Engineer: An aspartate on one of the target's strands faces a serine and a lysine of this antibody Fv. The target is Immunity protein 50 from Streptomyces, possibly just one domain: MQIKCETWVPSHETRMLDLADIPLVYRDAKESASPTFTWNDLGDEVLIVVVGDDYSTVTLMREDTFYNLAISDSVDMREIQVSGDIAMWPEGQVLPRELGLEVLLRVPDVESLVREYRWEEQ

The starting binder is: VH: EVQLVESGGGLVQPGGSLRLSCAASGFTISMGSMHWVRQAPGKGLEWVASIKAASGYTSYADSVKGRFTISADTSKNTAYLQMNSLRAEDTAVYYCARGNGRGPPSYLIFTYWGQGTLVTVSS VL: DIQMTQSPSSLSASVGDRVTITCRASQSIGGFLAWYQQKPGKAPKLLIYSVKKLQSGVPSRFSGSRSGTDFTLTISSLQPEDFATYYCQQGDLSTGIFTFGQGTKVEIK

Folding the sequences together gives this model.
């Protein structure tokens, strides 16, 4: 099973990583490169993790619906980097950096992710 | 209110060049992606090019690679399409388009559209 | 290279009919599929994104669904204002490459 790691700055680069490699690559990732980790990007269930220097975001697609992992109800908006873009993101869905890694390491067990975490439809 | 206004279309001979502009208001183009989509007379929609203004990442349809260049000037809040080596098949209405500025899937869709500018390539 | 094959290329229907338009992807594209409506002389208008989510202001008679690589736009009760051409569109998350279907022209009898 492999996870796609993309960086977008200074140029778009793609690596396919085995699960064992993920903790090191994730923890070394720099917001300045706009790193994104994607599991199963063309499948029926997709997990997308965006990594900043002190934050992460997690998006899950299943049954053709996109959900963001939420840790609060705050709808105040915050600017973050997403795949080489700047995007506005609800603060309640901007996560601690290490939470993104914890969730990413749980693939392909989507059922436990759905059960354990709070998900807000996009 | 988000608005996109294209300009710069016109009549040009084959082999010629033309630059299209897309002036944006109601949002900052450094947030999200800008796109060009064209439609030849009586034909369907064809995506042409995209730019992620923050990173400078660009992508192009195979039909225009090497001939067209998309760019952005964030100080003018304007995207551009430089079209070189124009061919008759480039004749189309060119639309500027944008997503809603959030992450996937929102930047993979065209939420806002301009009204288009006509480019005619004819001798 | 992802191709989006749309069918039928045109259809005629009466007010009140259920209309179904199909878009088939040449390979798996996940949930990155949108539908647009375009009336003559106008820019396209986003109807549905993420396979089935209605854009704000779009009437509930429009719906989207998916079976594998086959995507369907349904108009449950066709109205006179639904005369238009409809396009599906996919976007590739990694490459930033986008592909439209060829379009389906819907004519009201």
């Amino acid at each position: 099973m492999q996870i796609k790691c993309e960086t977008w700055v200074p140029s778009h680069e793609t690596r396919m990583l085995d699960l064992a490699d993920i903790p090191l690559v994730y923890r070394d990732a720099k917001e300045s490169a706009s790193p994104t980790f994607t599991w199963n990007d063309l499948g029926d269930e997709v997990l997308i993790v965006v990594v900043g220097d002190d934050y992460s975001t997690v998006t899950l697609m299943r049954e053709d619906t996109f959900y963001n992992l939420a840790i609060s109800d705050s709808v105040d908006m915050r600017e973050i980097q997403v795949s080489g873009d700047i995007a506005m993101w609800p603060e309640g869905q901007v996560l601690p950096r290490e939470l993104g890694l914890e969730v990413l390491l749980r693939v392909p067990d989507v059922e436990s992710l759905v059960r354990e975490y709070r998900w807000e439809e996009q | 209110e988000v608005q996109l206004v294209e300009s710069g279309g016109g009549l040009v001979q084959p082999g010629g060049s033309l630059r299209l502009s897309c002036a944006a208001s109601g949002f900052t183009i450094s947030m999200g992606s800008m796109h060009w989509v064209r439609q030849a007379p009586g034909k369907g929609l064809e995506w042409v090019a995209s730019i992620k203004a923050a990173s400078g990442y660009t992508s192009y349809a195979d039909s225009v690679k090497g001939r067209f260049t998309i760019s952005a000037d964030t100080s003018k809040n304007t995207a551009y399409l430089q079209m070189n080596s124009l061919r008759a098949e480039d004749t189309a209405v060119y639309y500027c388009a944008r997503g809603n500025g959030r992450g996937p899937p929102s930047y993979l869709i065209f939420t806002y559209w301009g009204q288009g500018t006509l480019v005619t390539v004819s001798s | 290279d992802i191709q989006m094959t749309q069918s039928p290329s045109s259809l005629s229907a009466s007010v009140g009919d259920r209309v179904t338009i199909t878009c088939r992807a040449s390979q798996s594209i996940g949930g990155f599929l949108a539908w647009y409506q375009q009336k003559p002389g106008k820019a396209p208008k986003l109807l549905i994104y993420s396979v089935k989510k209605l854009q704000s202001g779009v009437p509930s008679r429009f719906s989207g669904s998916r079976s594998g690589t086959d995507f369907t736009l349904t108009i449950s009760s066709l109205q006179p204002e639904d005369f238009a051409t409809y396009y599906c569109q996919q976007g590739d998350l990694s490459t930033g490459i986008f592909t439209f279907g060829q379009g389906t022209k819907v004519e009201i009898k």

Analyst: That aspartate is D85. All structures here are models, and binding effects are predicted from them rather than measured. H: and L: mark the binder's heavy and light chains, each numbered sequentially, and target residues have no prefix. The reference is the best design so far.

Engineer: H:M31 rests against I86 and M88, while H:G103 grazes V82, A87 and W89. Would H:M31→F + H:G103→L be a step backward?

Analyst: Yes, predicted binding worsens greatly. The phenylalanine meets E79 and I86, the leucine meets W89 and Q122, and H:K52 loses its salt bridge to D85. Added bulk may shift the fit, but either substitution could be responsible.

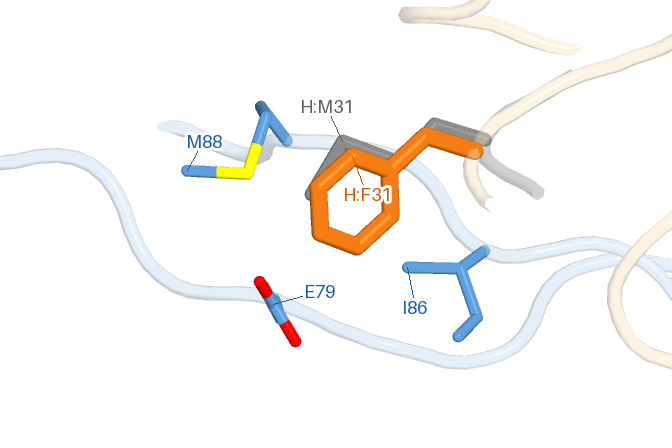
H:M31→F near E79, I86 and M88, with the old side chain gray, the new one orange and target residues blue. The close-ups each come from a single predicted structure, whose polar contacts are dashed; only those that persist from model to model count as bonds in the text.

Engineer: H:Y57 in CDR-H2 lies against W8 and H12. What's the outcome of H:Y57→D + H:G103→R?

Analyst: A large predicted reduction. The variant has no reliable modelled placement, so I can only suggest that losing aromatic contact or crowding the glycine's space hurts.

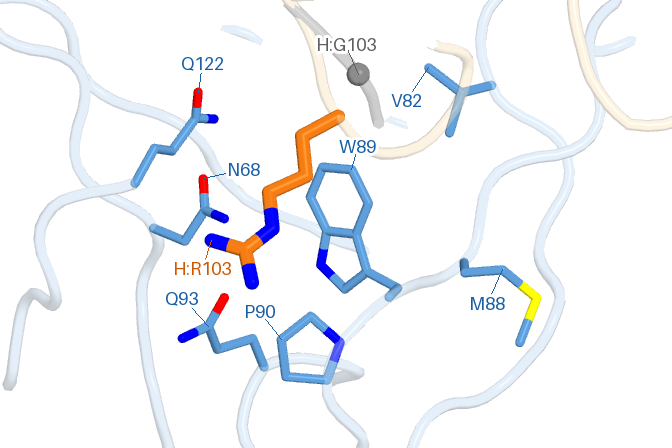
H:G103→R with surrounding target residues, including V82, M88 and W89.

Engineer: H:G101 skims A87 and M88. Imagine a variant with H:G101→T + H:G103→K. How would its affinity compare?

Analyst: Far lower than the reference, by prediction, and again the pose is uncertain. Glycines permit tight turns and close approach, which CDR-H3 may need here.

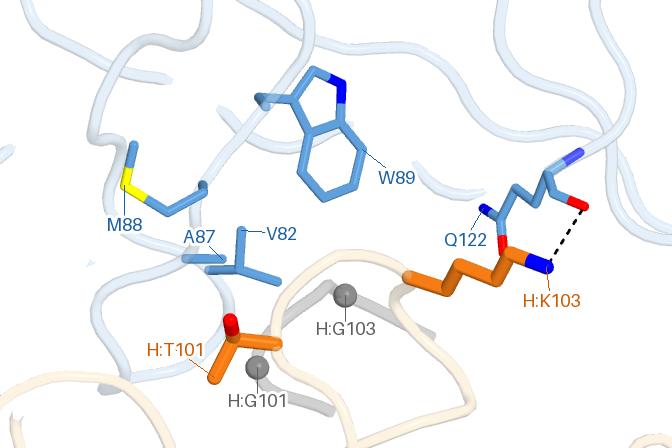
H:G101→T + H:G103→K near V82, A87, M88, W89 and Q122.

Engineer: H:K52 pairs with D85, hydrogen-bonds to the S83 backbone and touches W8 and G84. L:K53 pairs with E121 and bonds to the Q122 backbone. If I introduce H:K52→Y + L:K53→R, what happens?

Analyst: Computed binding drops sharply, with no trustworthy pose to inspect. Tyrosine removes a positive charge beside D85, a plausible cause, though the arginine may contribute.

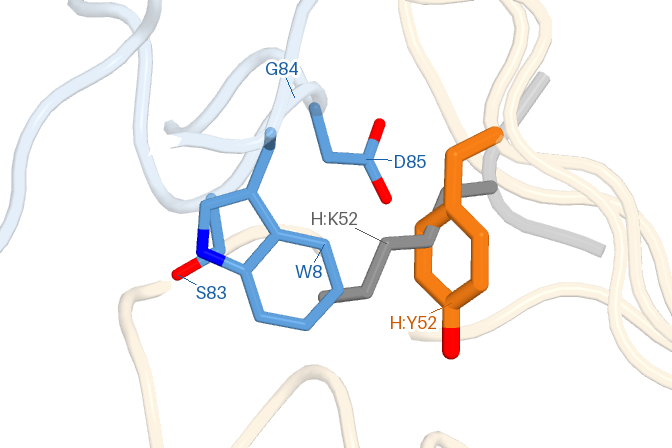
H:K52→Y beside W8, S83, G84 and D85.

Engineer: H:A53 only brushes D85, and H:I109 has no lasting target contact. Should I prioritize H:A53→P + H:I109→A?

Analyst: Yes, predicted binding rises, and this becomes the reference. Neither new residue holds a target contact, so the interface doesn't explain it. An effect on loop shape is possible.

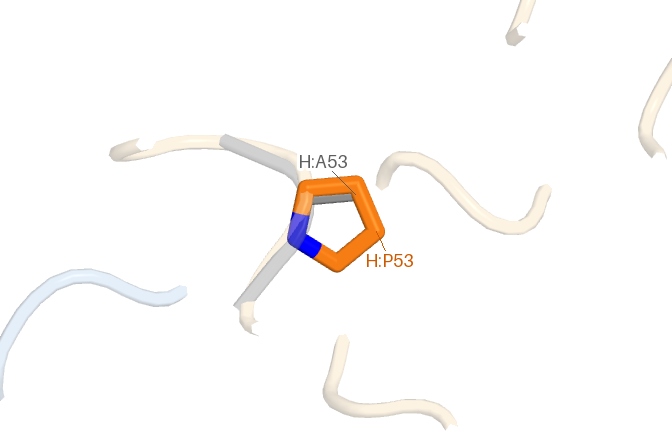
H:A53→P, with no target residue close enough to draw.

Engineer: H:I29 in CDR-H1 makes no consistent contact with the target. With H:I29→Y, would the binder hold on more firmly?

Analyst: Yes, more firmly in the prediction, so it carries forward. The tyrosine lies against M88, H:S30 gains hydrogen bonds to E79, and H:S33 adds a backbone bond to D85. The ring probably suits methionine's flexible, nonpolar side chain and reseats the loop. The gain comes despite H:M31 leaving I86 and M88 and H:K52 losing its salt bridge.

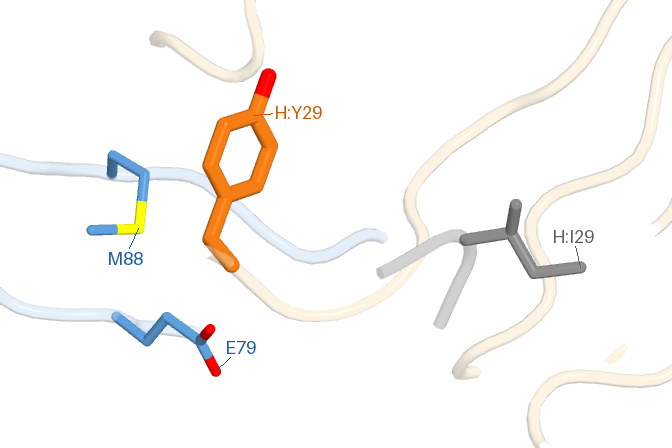
H:I29→Y near E79 and M88, with the old binder laid onto the new pose.

Engineer: H:S30 now bonds to E79, and L:I29 grazes L42. Would H:S30→Y + L:I29→W set the binder back?

Analyst: Yes, modelled binding worsens. The tyrosine touches I86 but gives up the E79 bonds, and the tryptophan still hardly reaches L42. The lost bonds are a likely cost, though they aren't isolated.

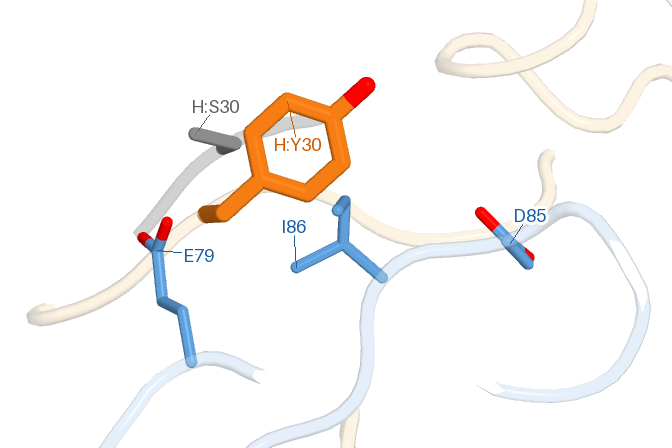
H:S30→Y near E79, D85 and I86.

Engineer: H:A54 sits against D85 and I86, and H:P104 against V82 and W89. What comes of H:A54→S + H:P104→F?

Analyst: A predicted improvement, and the new reference. The serine keeps I86 and hydrogen-bonds to Q81 and the G84 backbone. The phenylalanine reaches I48, T59, F66 and W89, while H:Y107 gains a bond to D85. A hydroxyl among polar groups and a ring in a largely hydrophobic patch both make sense, so the credit can't be divided.

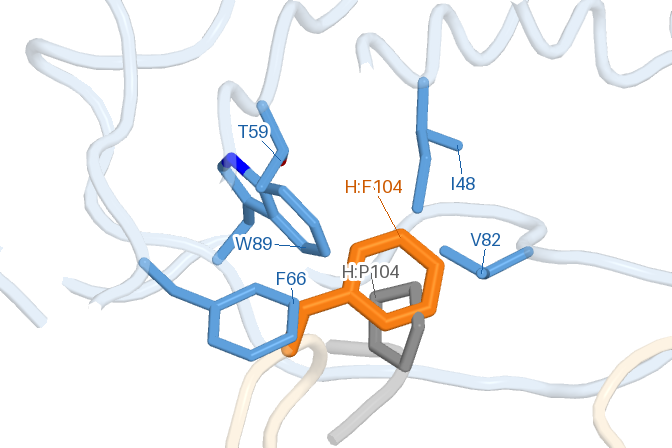
H:P104→F among I48, T59, F66, V82 and W89.

Engineer: H:P105 contacts F66 and Q122. L:S94 in CDR-L3 hydrogen-bonds to K4 and E6, and through its backbone to H12. How would H:P105→L + L:S94→G compare?

Analyst: Predicted affinity is roughly unchanged, so the reference stays. Leucine keeps F66, and glycine makes backbone bonds to W8 and H12. H:G103 gains a backbone bond to M88, while H:F104 loses F66. The gains and losses may cancel.

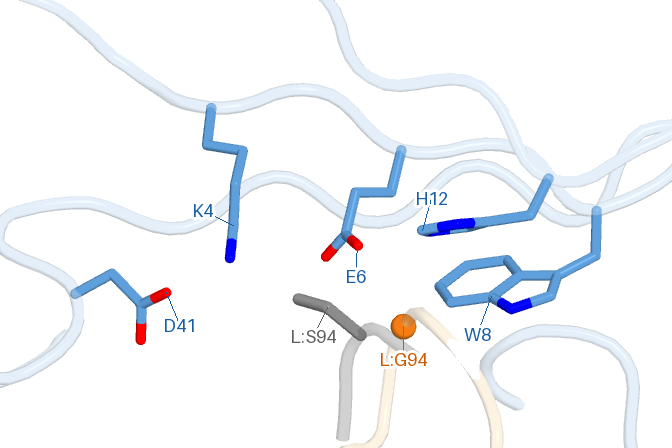
L:S94→G near K4, E6, W8, H12 and D41.

Engineer: L:V51 in CDR-L2 leans on D64. Suppose I introduce L:V51→L + L:S94→V. What happens to binding?

Analyst: It is expected to decrease. Leucine still meets D64, but valine merely touches H12, without serine's hydrogen bonds, and H:F104 slips off T59 and F66. A branched, nonpolar side chain may fit poorly at L:94, though the leucine could also matter.

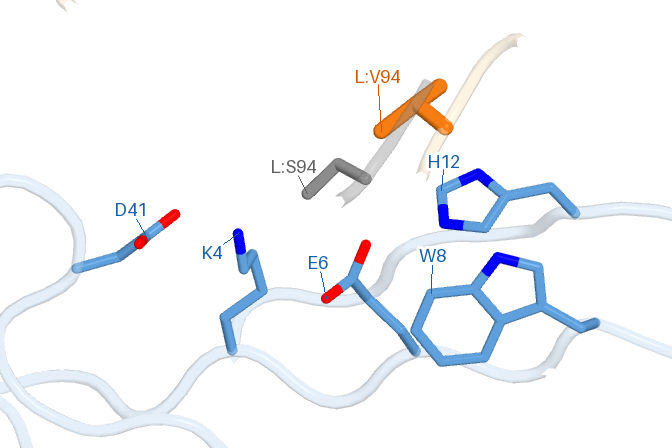
L:S94→V near K4, E6, W8, H12 and D41.

Engineer: In the reference, H:K52 bonds to the S83 backbone and lies along G84 and D85. Does H:K52→E deserve priority?

Analyst: No, predicted binding falls steeply. Glutamate puts a negative charge beside D85, the S83 bond disappears, and H:S55 loses its bonds to G84. Repulsion probably contributes. Since the tyrosine variant also fared badly, lysine's charge and hydrogen-bond donation may both matter, even without a salt bridge.

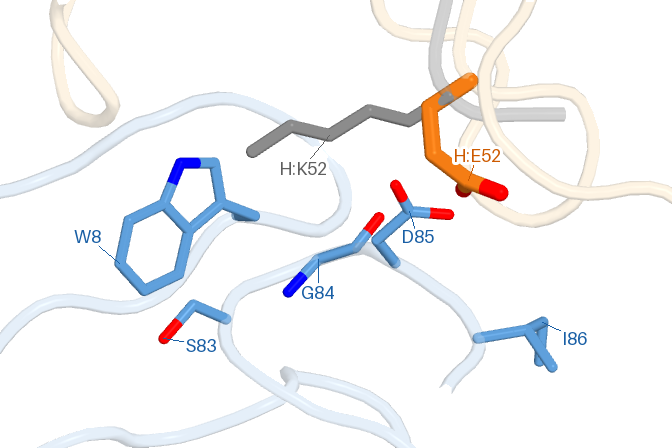
H:K52→E beside W8, S83, G84, D85 and I86.

Engineer: H:Y29 rests on M88, and L:S94 bonds to K4, E6 and H12. Would H:Y29→I + L:S94→L give a firmer hold?

Analyst: No, a much weaker one in the model. Isoleucine loses M88, and H:S30 loses E79 and I86. Leucine keeps the H12 backbone bond but only presses against K4 and E6. Undoing the tyrosine, which helped on its own, likely explains part of the drop.

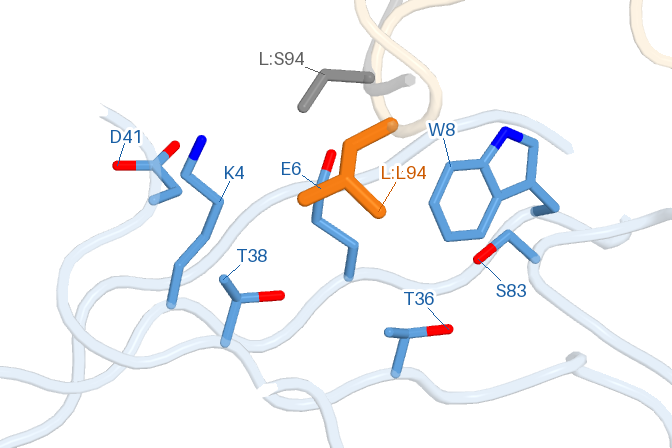
L:S94→L with nearby target residues, including K4, E6 and W8.

Engineer: H:S55 hydrogen-bonds to the G84 backbone, and L:S28 scarcely reaches L42. Is H:S55→M + L:S28→R a step backward?

Analyst: No, the prediction is more like standing still, and the reference stays. Methionine trades the bonds for contact with V9, S34, Q81 and G84. Arginine bonds to the L42 backbone and forms a salt bridge with D44. These additions may only offset what is lost.

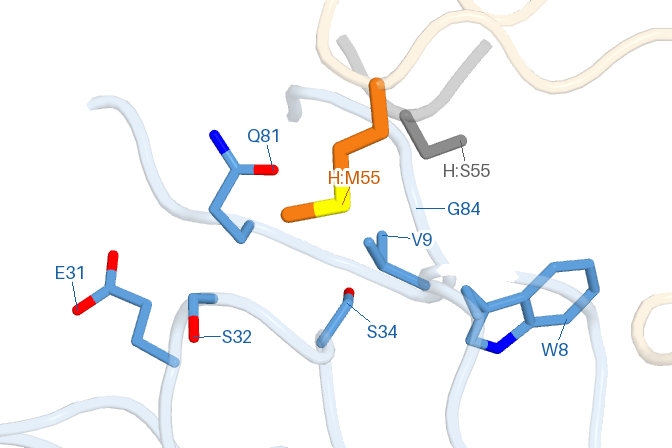
H:S55→M with nearby target residues, including V9, S34, Q81 and G84.

Engineer: H:R102 in CDR-H3 lies against M77. What's the outcome of H:R102→L?

Analyst: No meaningful predicted shift, so it isn't kept. Leucine just brushes M77, A87 and M88, and H:G103 gains a backbone bond to M88. The arginine's charge appears dispensable.

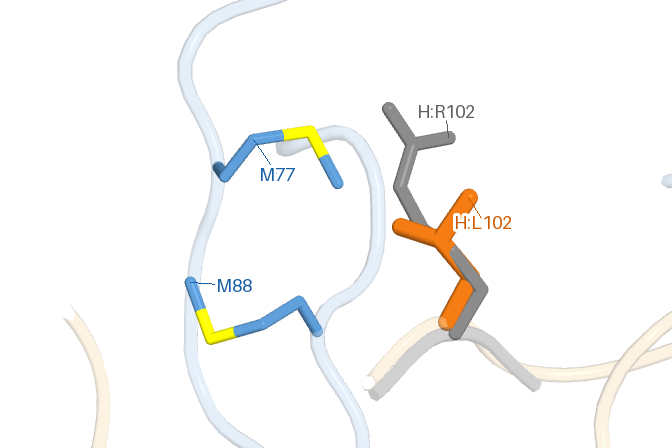
H:R102→L near M77 and M88.

Engineer: Take H:S55, bonded to G84, and L:S94, bonded to K4, E6 and H12. How would H:S55→W + L:S94→D compare with the reference?

Analyst: Its predicted affinity is lower. Tryptophan touches V9 and Q81 and still bonds to the G84 backbone. Aspartate forms a salt bridge with K4 but sits close to E6 and D41, and H:F104 loses W89. Repulsion may outweigh the bridge, though the tryptophan's bulk could also cost something.

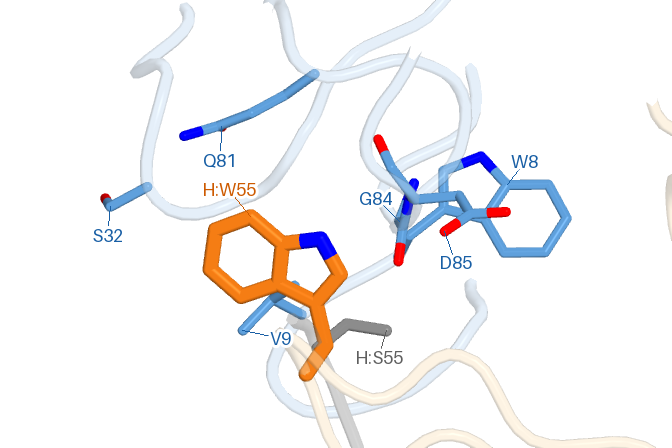
H:S55→W with nearby target residues, including V9, Q81 and G84.

Engineer: Which design comes out best overall?

Analyst: The one carrying H:I29→Y + H:A53→P + H:A54→S + H:P104→F + H:I109→A. Its modelled interface is confident, and it is predicted to bind far better than the start: VH: EVQLVESGGGLVQPGGSLRLSCAASGFTYSMGSMHWVRQAPGKGLEWVASIKPSSGYTSYADSVKGRFTISADTSKNTAYLQMNSLRAEDTAVYYCARGNGRGFPSYLAFTYWGQGTLVTVSS VL: DIQMTQSPSSLSASVGDRVTITCRASQSIGGFLAWYQQKPGKAPKLLIYSVKKLQSGVPSRFSGSRSGTDFTLTISSLQPEDFATYYCQQGDLSTGIFTFGQGTKVEIK

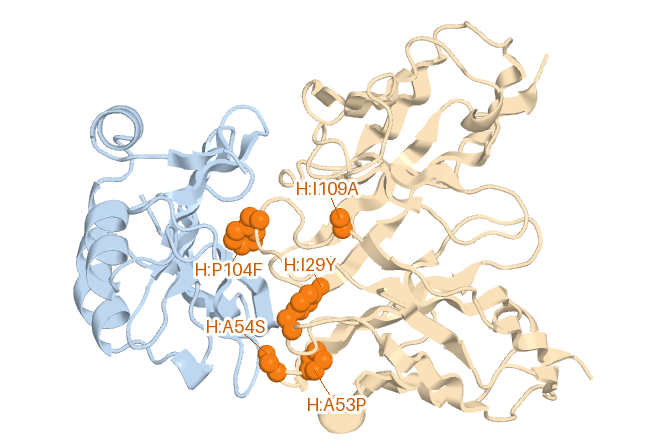
The final complex, with the target pale blue, the binder pale orange and side chains that differ from the start as orange spheres.

Engineer: So what does this target want from a binder?

Analyst: The predictions favor close reading of the stretch from E79 to W89. That means tyrosine at H:29 against M88, lysine at H:52 beside D85, and small hydrogen-bonding serines at H:30, H:33 and H:54 for E79, D85, Q81 and G84. They also favor phenylalanine at H:104 among I48, T59, F66 and W89, although its gain is shared with H:S54. Serine suits L:94, between the opposite charges of K4 and E6, with glycine apparently tolerated. H:102 is more forgiving.

The clearest thing to avoid is a negative charge at H:52. Judging from paired substitutions, the predictions also disfavor enlarging H:G103, putting a bulky ring at H:30, and placing larger hydrophobic or acidic side chains at L:94.